# Designing a minibinder against a Tat pathway signal protein

The target is a Tat pathway signal protein from Alphaproteobacteria.

Target sequence: MHTLRLSRKSLISLAVAAALAAPLASASPTAIGRYKDWSVFTDTANGETICYAATQATDKAPRAADHGDVWFYVTNWKSGRARNQPSMKVGYELREDLAPKASVGRSSWALFGVGREAFADDSDDSRIVSALRKGSELRVEAVSKRNTQVAYHFSLSGSAAAIDKASAICR

Starting binder: MNYEELSKELAEVLKDFSPEFIERVEKYKKENIEKMESEAKKVKQLRRIIFILKKLGAYKSDDELFELLKK

Modelled complex:
Amino acid sequence: MHTLRLSRKSLISLAVAAALAAPLASASPTAIGRYKDWSVFTDTANGETICYAATQATDKAPRAADHGDVWFYVTNWKSGRARNQPSMKVGYELREDLAPKASVGRSSWALFGVGREAFADDSDDSRIVSALRKGSELRVEAVSKRNTQVAYHFSLSGSAAAIDKASAICR
Amino acid sequence: MNYEELSKELAEVLKDFSPEFIERVEKYKKENIEKMESEAKKVKQLRRIIFILKKLGAYKSDDELFELLKK
């Protein structure tokens, strides 16, 4: 049995008591460094350290749509529960029955949208990240829950250094 | 994987969650997923729940996760 998380129920109970007694500060990611077009951050999520490389979309289509902030991440958990996990976060809800498509050069992969985020199947993560490290540009196509077809481009300039730094911090 | 195999995988993934959350998910499964009209729909929903729990389980609160599961 893995009470290392001591279940979310236990953490929630203890956190609720602490939250009632102490001033709360919203956790913000800590900026570690910039690597050309990519940045490295650390943060805490549910009491666990995460370390991620991130970049914003350089081009968003259609220009008239309200995309919100569009980020691509490669995330590590200090516990090892995820290593170099690629994902995208957008400012709107994705249509889950239409898989987003990530492309680097001639390679492409289906993603799976849930809420405002898209992830790859576990079996594709390492191949996607290898492509991010070696390529020049990532393109992601998706469909919003309101049926808007969107496309995003992300620079991969600095990606390898940023991905390596984030992985090293959460090693 | 069939429904039975995915139900076992779901139970394994849920071990990292609180007993209250486990009960909420298992109740949702029993009341909603098991009543779906076809094995294919049941399998699709279990795969989706497992995916959400594996990819987002550490990021989201129990309430946020449960709202995502219900979609």

All structures and binding outcomes here are computed predictions, not measurements.

## Candidate 1

Does the binder replacement F17D give stronger binding, weaker binding or no change?

Weaker binding is predicted, so the starting binder remains the working design. F17 lies in a loop with no steady target contact, yet with aspartate there the binder cannot be placed reliably. Perhaps its own fold needs a hydrophobic residue here.

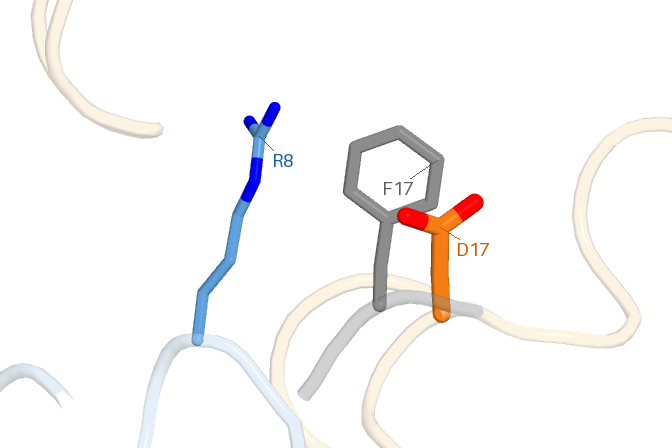
F17D laid onto the earlier design's pose near target R8, with the old side chain gray, the new one orange and target residues blue. Only one of the repeated predictions is pictured each time, with dashes for its possible hydrogen bonds; only those that persist from model to model count as bonds in the text.

## Candidate 2

Might D16G and A58F together make this a weaker binder?

Not weaker, just about equivalent in the prediction, and neither is kept. In helix 1, glycine gives up a salt bridge to target R81. In helix 3, position 58 loses its backbone hydrogen bond to target N46 but packs against target R81 as well as W77. Losses and gains may cancel.

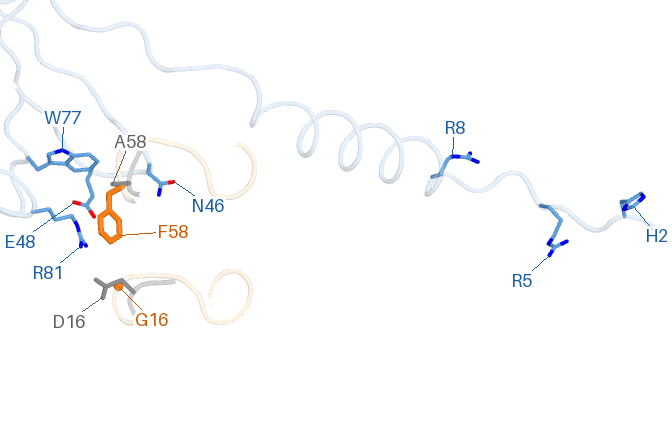
A58F and D16G, with target residues including N46, W77 and R81.

## Candidate 3

Does L56A retain, exceed or fall short of the working design's binding?

It is predicted to exceed it, and is carried forward. This helix 3 leucine rests against target V114 and F119; alanine touches only F119. Binder K55 also gains a backbone hydrogen bond to target Q85, suggesting that less bulk lets the helix settle better.

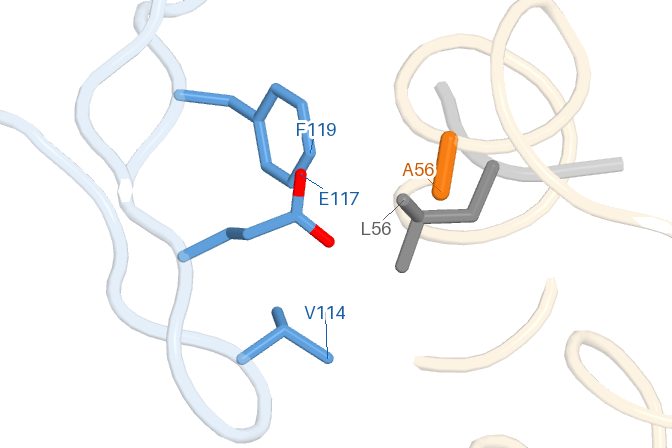
L56A beside target V114, E117 and F119.

## Candidate 4

Would you expect A56Y to help the binder engage the target?

No, it is predicted to hinder engagement greatly, so alanine stays. A56 fits against target F119, whereas the tyrosine variant has no dependable pose. The large ring probably crowds a spot that suits alanine better than leucine.

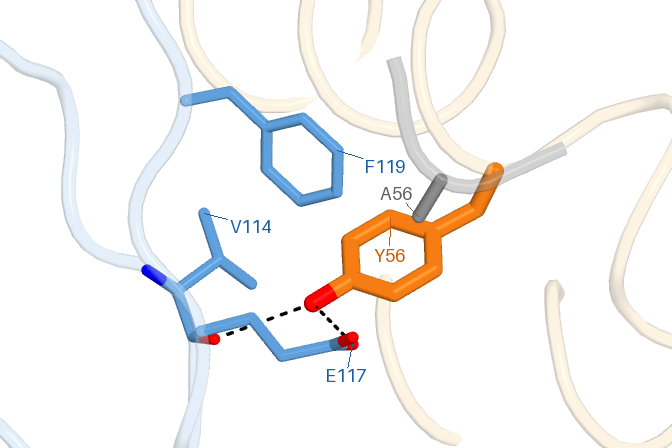
A56Y beside target V114, E117 and F119.

## Candidate 5

How should K54H with K60L rank against the working design?

Far below it in predicted binding, and both are dropped. Binder K54 in helix 3 and K60 in the following loop form salt bridges with target D122 and E117, respectively. No convincing complex emerges without them, possibly because two positive charges facing an acidic surface disappear together.

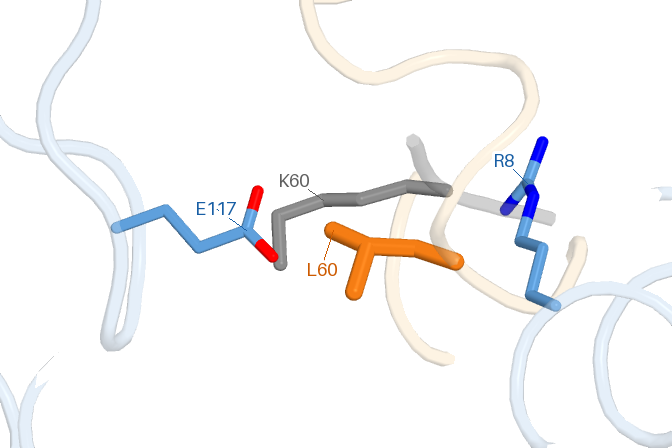
K60L with target R8 and E117.

## Candidate 6

Where does R48N belong: stronger, weaker or unchanged?

It is modelled as a weaker binder, so arginine stays. R48 in helix 3 pairs with target E96. Short, neutral asparagine cannot make that salt bridge, which may explain why the variant's placement is uncertain.

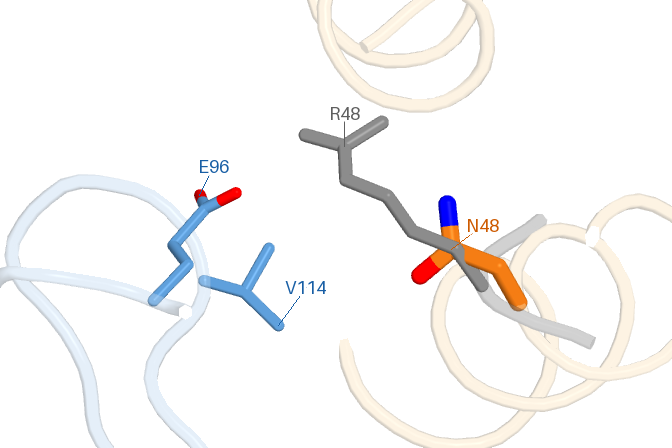
R48N with target E96 and V114.

## Candidate 7

Could F51E with Y59K weaken binding?

Yes, the prediction is weaker, and the pair is discarded. In helix 3, F51 nestles among target F112, V114, F119 and A120. Glutamate keeps only F112 and brings a like charge near target D121. Binder position 59 trades target F119 for I50. Lost packing and repulsion are plausible causes, though neither replacement is tested alone.

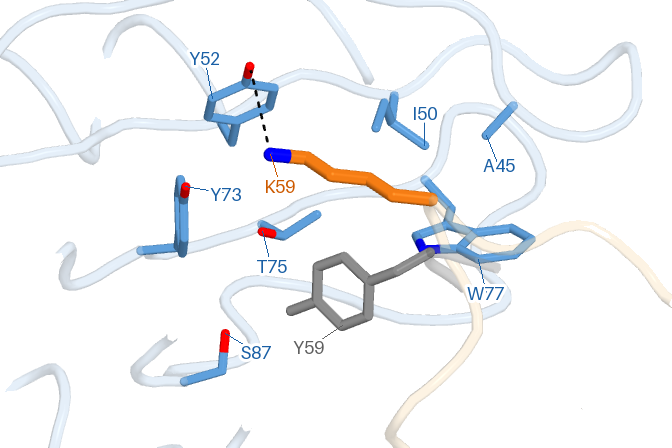
Y59K among target residues including I50, T75 and W77.

## Candidate 8

Does K55R with L68V match, surpass or trail the working design?

It trails far behind in predicted binding and is set aside. K55 in helix 3 forms salt bridges with target D122 and D125, hydrogen bonds with Q85 and the A120 backbone, and packs against F119. Binder L68 in helix 4 touches target V114. The variant has no trustworthy pose: arginine may fit lysine's network poorly, or valine may be too short.

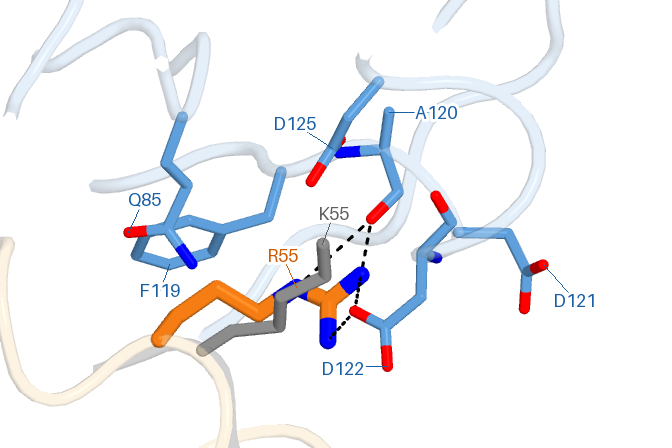
K55R with target residues including Q85, F119, D122 and D125.

## Candidate 9

Should F51W, K55V, Y59D and K60Y together help engagement?

No, they are expected to hinder it severely, and none is kept. Binder F51, K55 and Y59 all touch target F119, while binder K55 and K60 supply salt bridges. Changing packing and charge together leaves no credible pose, and no single replacement can be blamed.

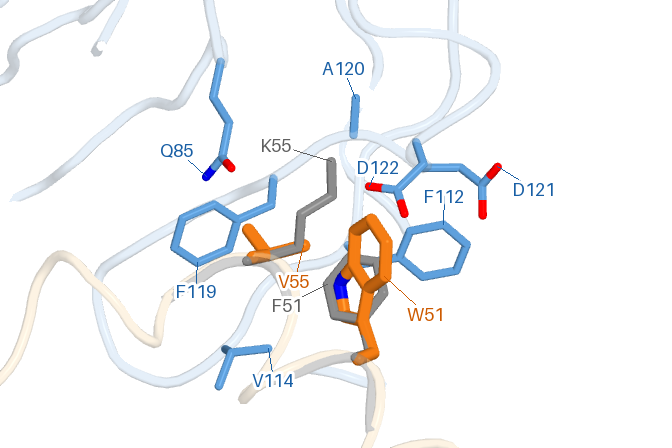
F51W and K55V laid onto the earlier design's pose, near target residues including F112, F119 and D122.

## Candidate 10

Where does G57L rank relative to the working design?

Below it in computed binding, so glycine stays. G57 in helix 3 only grazes target W77. Leucine reaches target F119, but binder K54, K55 and Y59 lose their respective contacts with target D122, Q85 and F119. The added bulk seems to unsettle its neighbours.

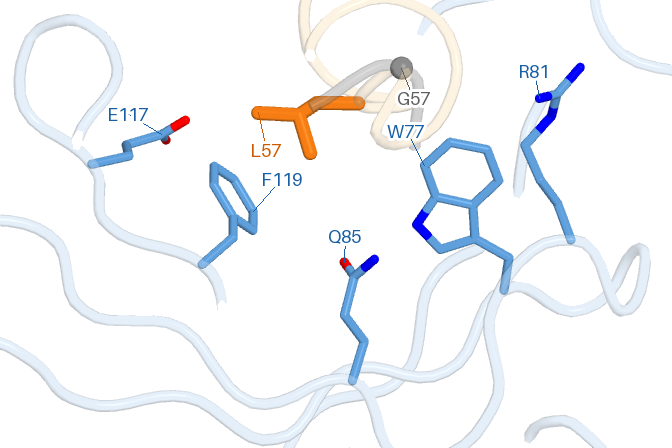
G57L with target residues including W77, Q85 and F119.

## Candidate 11

Is binding stronger, weaker or unchanged with F17L and K71H?

Essentially no change is predicted, and the working design stands. Binder position 17 goes from brushing target R81 to no steady contact, while remaining hydrophobic. At the binder's end, histidine exchanges a salt bridge with target E93 for faint contact with E93 and E96, so that bridge appears dispensable.

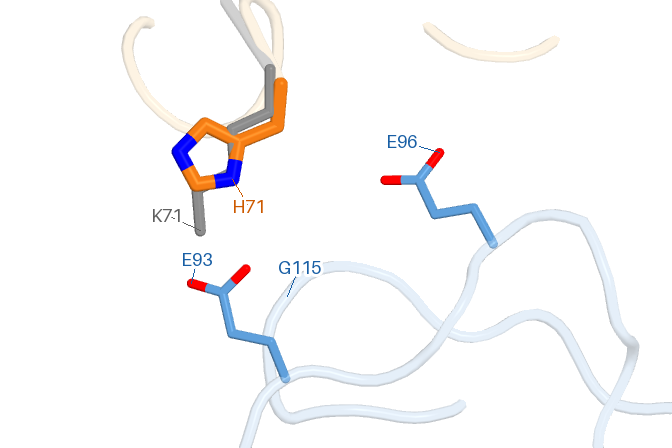
K71H with target E93, E96 and G115.

## Candidate 12

Might G57S with Y59L make a weaker binder?

Not weaker; it is predicted to be far stronger, and becomes the working design. In helix 3, position 57 goes from grazing target W77 to hydrogen bonding with R81. Position 59 moves from target F119 to D43, A45 and I50. Binder K55 gains packing against target Q85, while binder F51 loses target A120. Leucine may suit its largely nonpolar new patch, but the credit belongs to the pair.

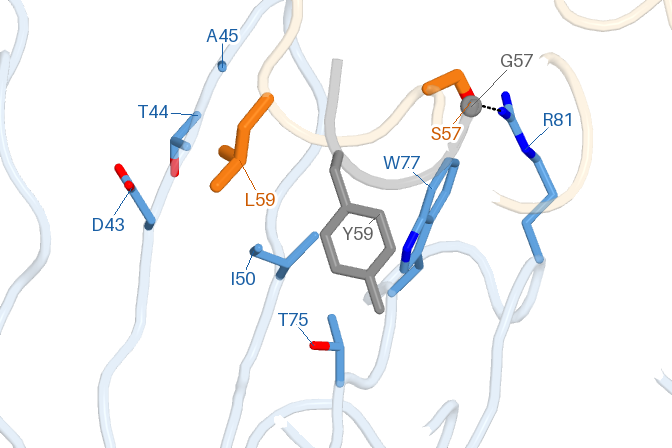
Y59L and G57S with target residues including D43, A45, I50 and R81.

## Candidate 13

Do D16H, K41Q, F66L and L69I together retain, exceed or fall short of the working design's binding?

They exceed it in the prediction, and all are kept. Binder position 16 lies against target R81 both before and after. Position 41 in helix 3 and positions 66 and 69 in helix 4 have no steady target contact either way, and binder S57 loses its hydrogen bond to target R81. The contacts do not explain the gain.

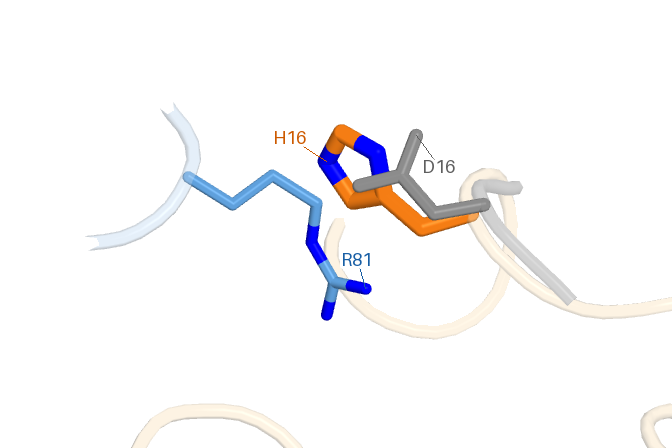
D16H beside target R81.

## Candidate 14

Would you expect S57G with K60Y to help?

Yes, modelled binding improves, and both are carried forward. Serine only skims target W77 and R81, whereas the restored glycine makes a backbone hydrogen bond to target N46. Binder Y60 makes another to N46, and hydrogen bonds to target E117 in place of lysine's salt bridge. Binder A58 gains target E48, and binder L59 shifts from target D43 and A45 to W77 and F119. The end of helix 3 appears to reseat.

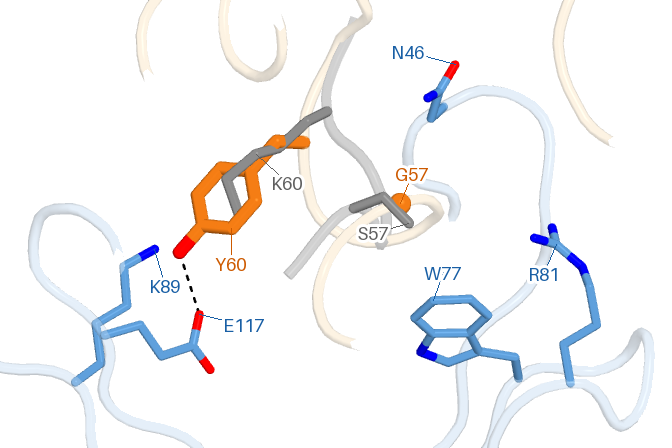
K60Y and S57G with target residues including N46, W77 and E117.

## Candidate 15

How should F51I rank against the working design?

Far below it in predicted binding, so phenylalanine stays. Of target F112, V114, F119 and A120, isoleucine reaches only F112. Binder L59 also loses target I50 and W77, and binder D62 its hydrogen bond to target N46. Hydrophobicity alone seems insufficient without the broad, flat ring.

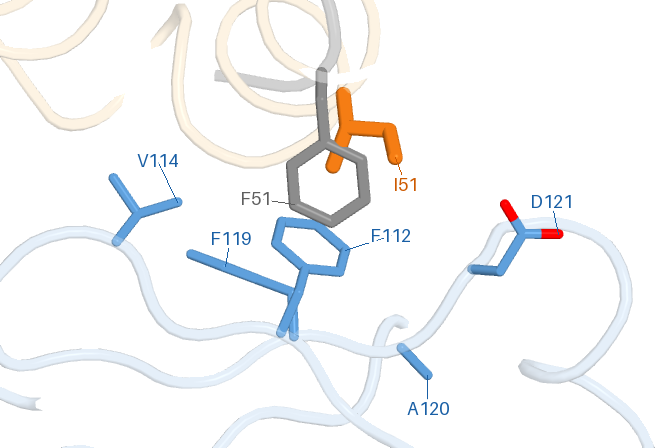
F51I with target residues including F112, V114, F119 and A120.

## Candidate 16

Does F17H count as stronger, weaker or no different?

Computed binding is weaker, and F17 stays. This loop residue only brushes target N46, and histidine makes no steady contact, so the interface explains little. A hydrophobic role within the binder would fit aspartate and histidine faring worse while leucine, in a pair, is tolerated.

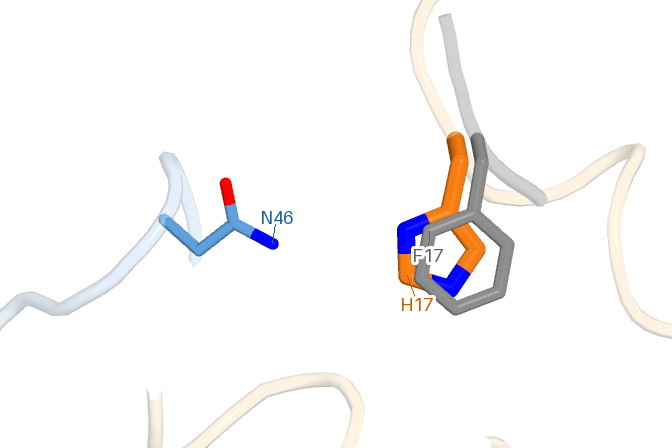
F17H near target N46.

## Candidate 17

Could H16P with A56Y weaken the binder's hold?

Yes, the predicted hold is much weaker, and neither is kept. Binder H16 and A56 rest against target R81 and F119, respectively; the variant cannot be positioned with confidence. A56Y alone is damaging in candidate 4 and may suffice here, though proline could also disturb helix 1.

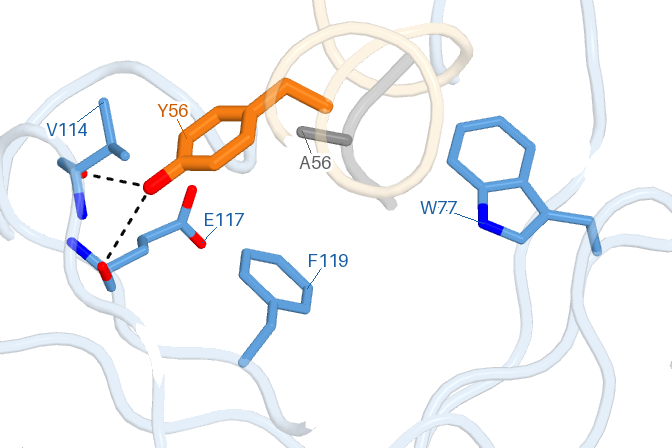
A56Y with target W77, V114, E117 and F119.

## What does this target want from a binder?

The best design is candidate 14, predicted to bind far better than the start, with a confidently modelled interface. It carries D16H, K41Q, L56A, Y59L, K60Y, F66L and L69I.

Final binder: MNYEELSKELAEVLKHFSPEFIERVEKYKKENIEKMESEAQKVKQLRRIIFILKKAGALYSDDELLELIKK

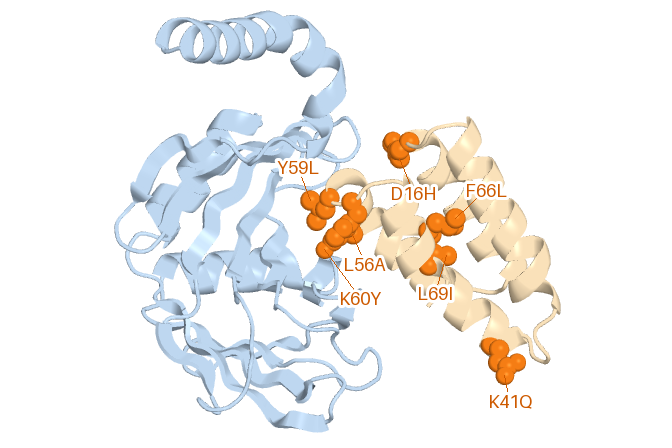
The final complex, with the target pale blue, the binder pale orange and side chains that differ from the start as orange spheres.

The predictions favor an interface carried by binder helix 3, with phenylalanine at 51 covering target F112, V114, F119 and A120, and a small alanine at 56 against F119. Binder I52 and L68 add nonpolar contact with target V114. Around this patch, positive side chains meet acidic ones: binder R48 with target E96, and binder K55 with target D122 and D125.

They also favor leucine at 59, against target I50, W77 and F119, and tyrosine at 60, hydrogen bonded to target N46 and E117, though each arrives with a second replacement. Binder position 57 does best small, as glycine or serine, and position 17 hydrophobic.

They disfavor bulk at 56 or 57, polar residues at 17, and losing the ring at 51 or the charge at 48. Replacing K54 or K55 also looks risky, although that evidence comes only from combined replacements.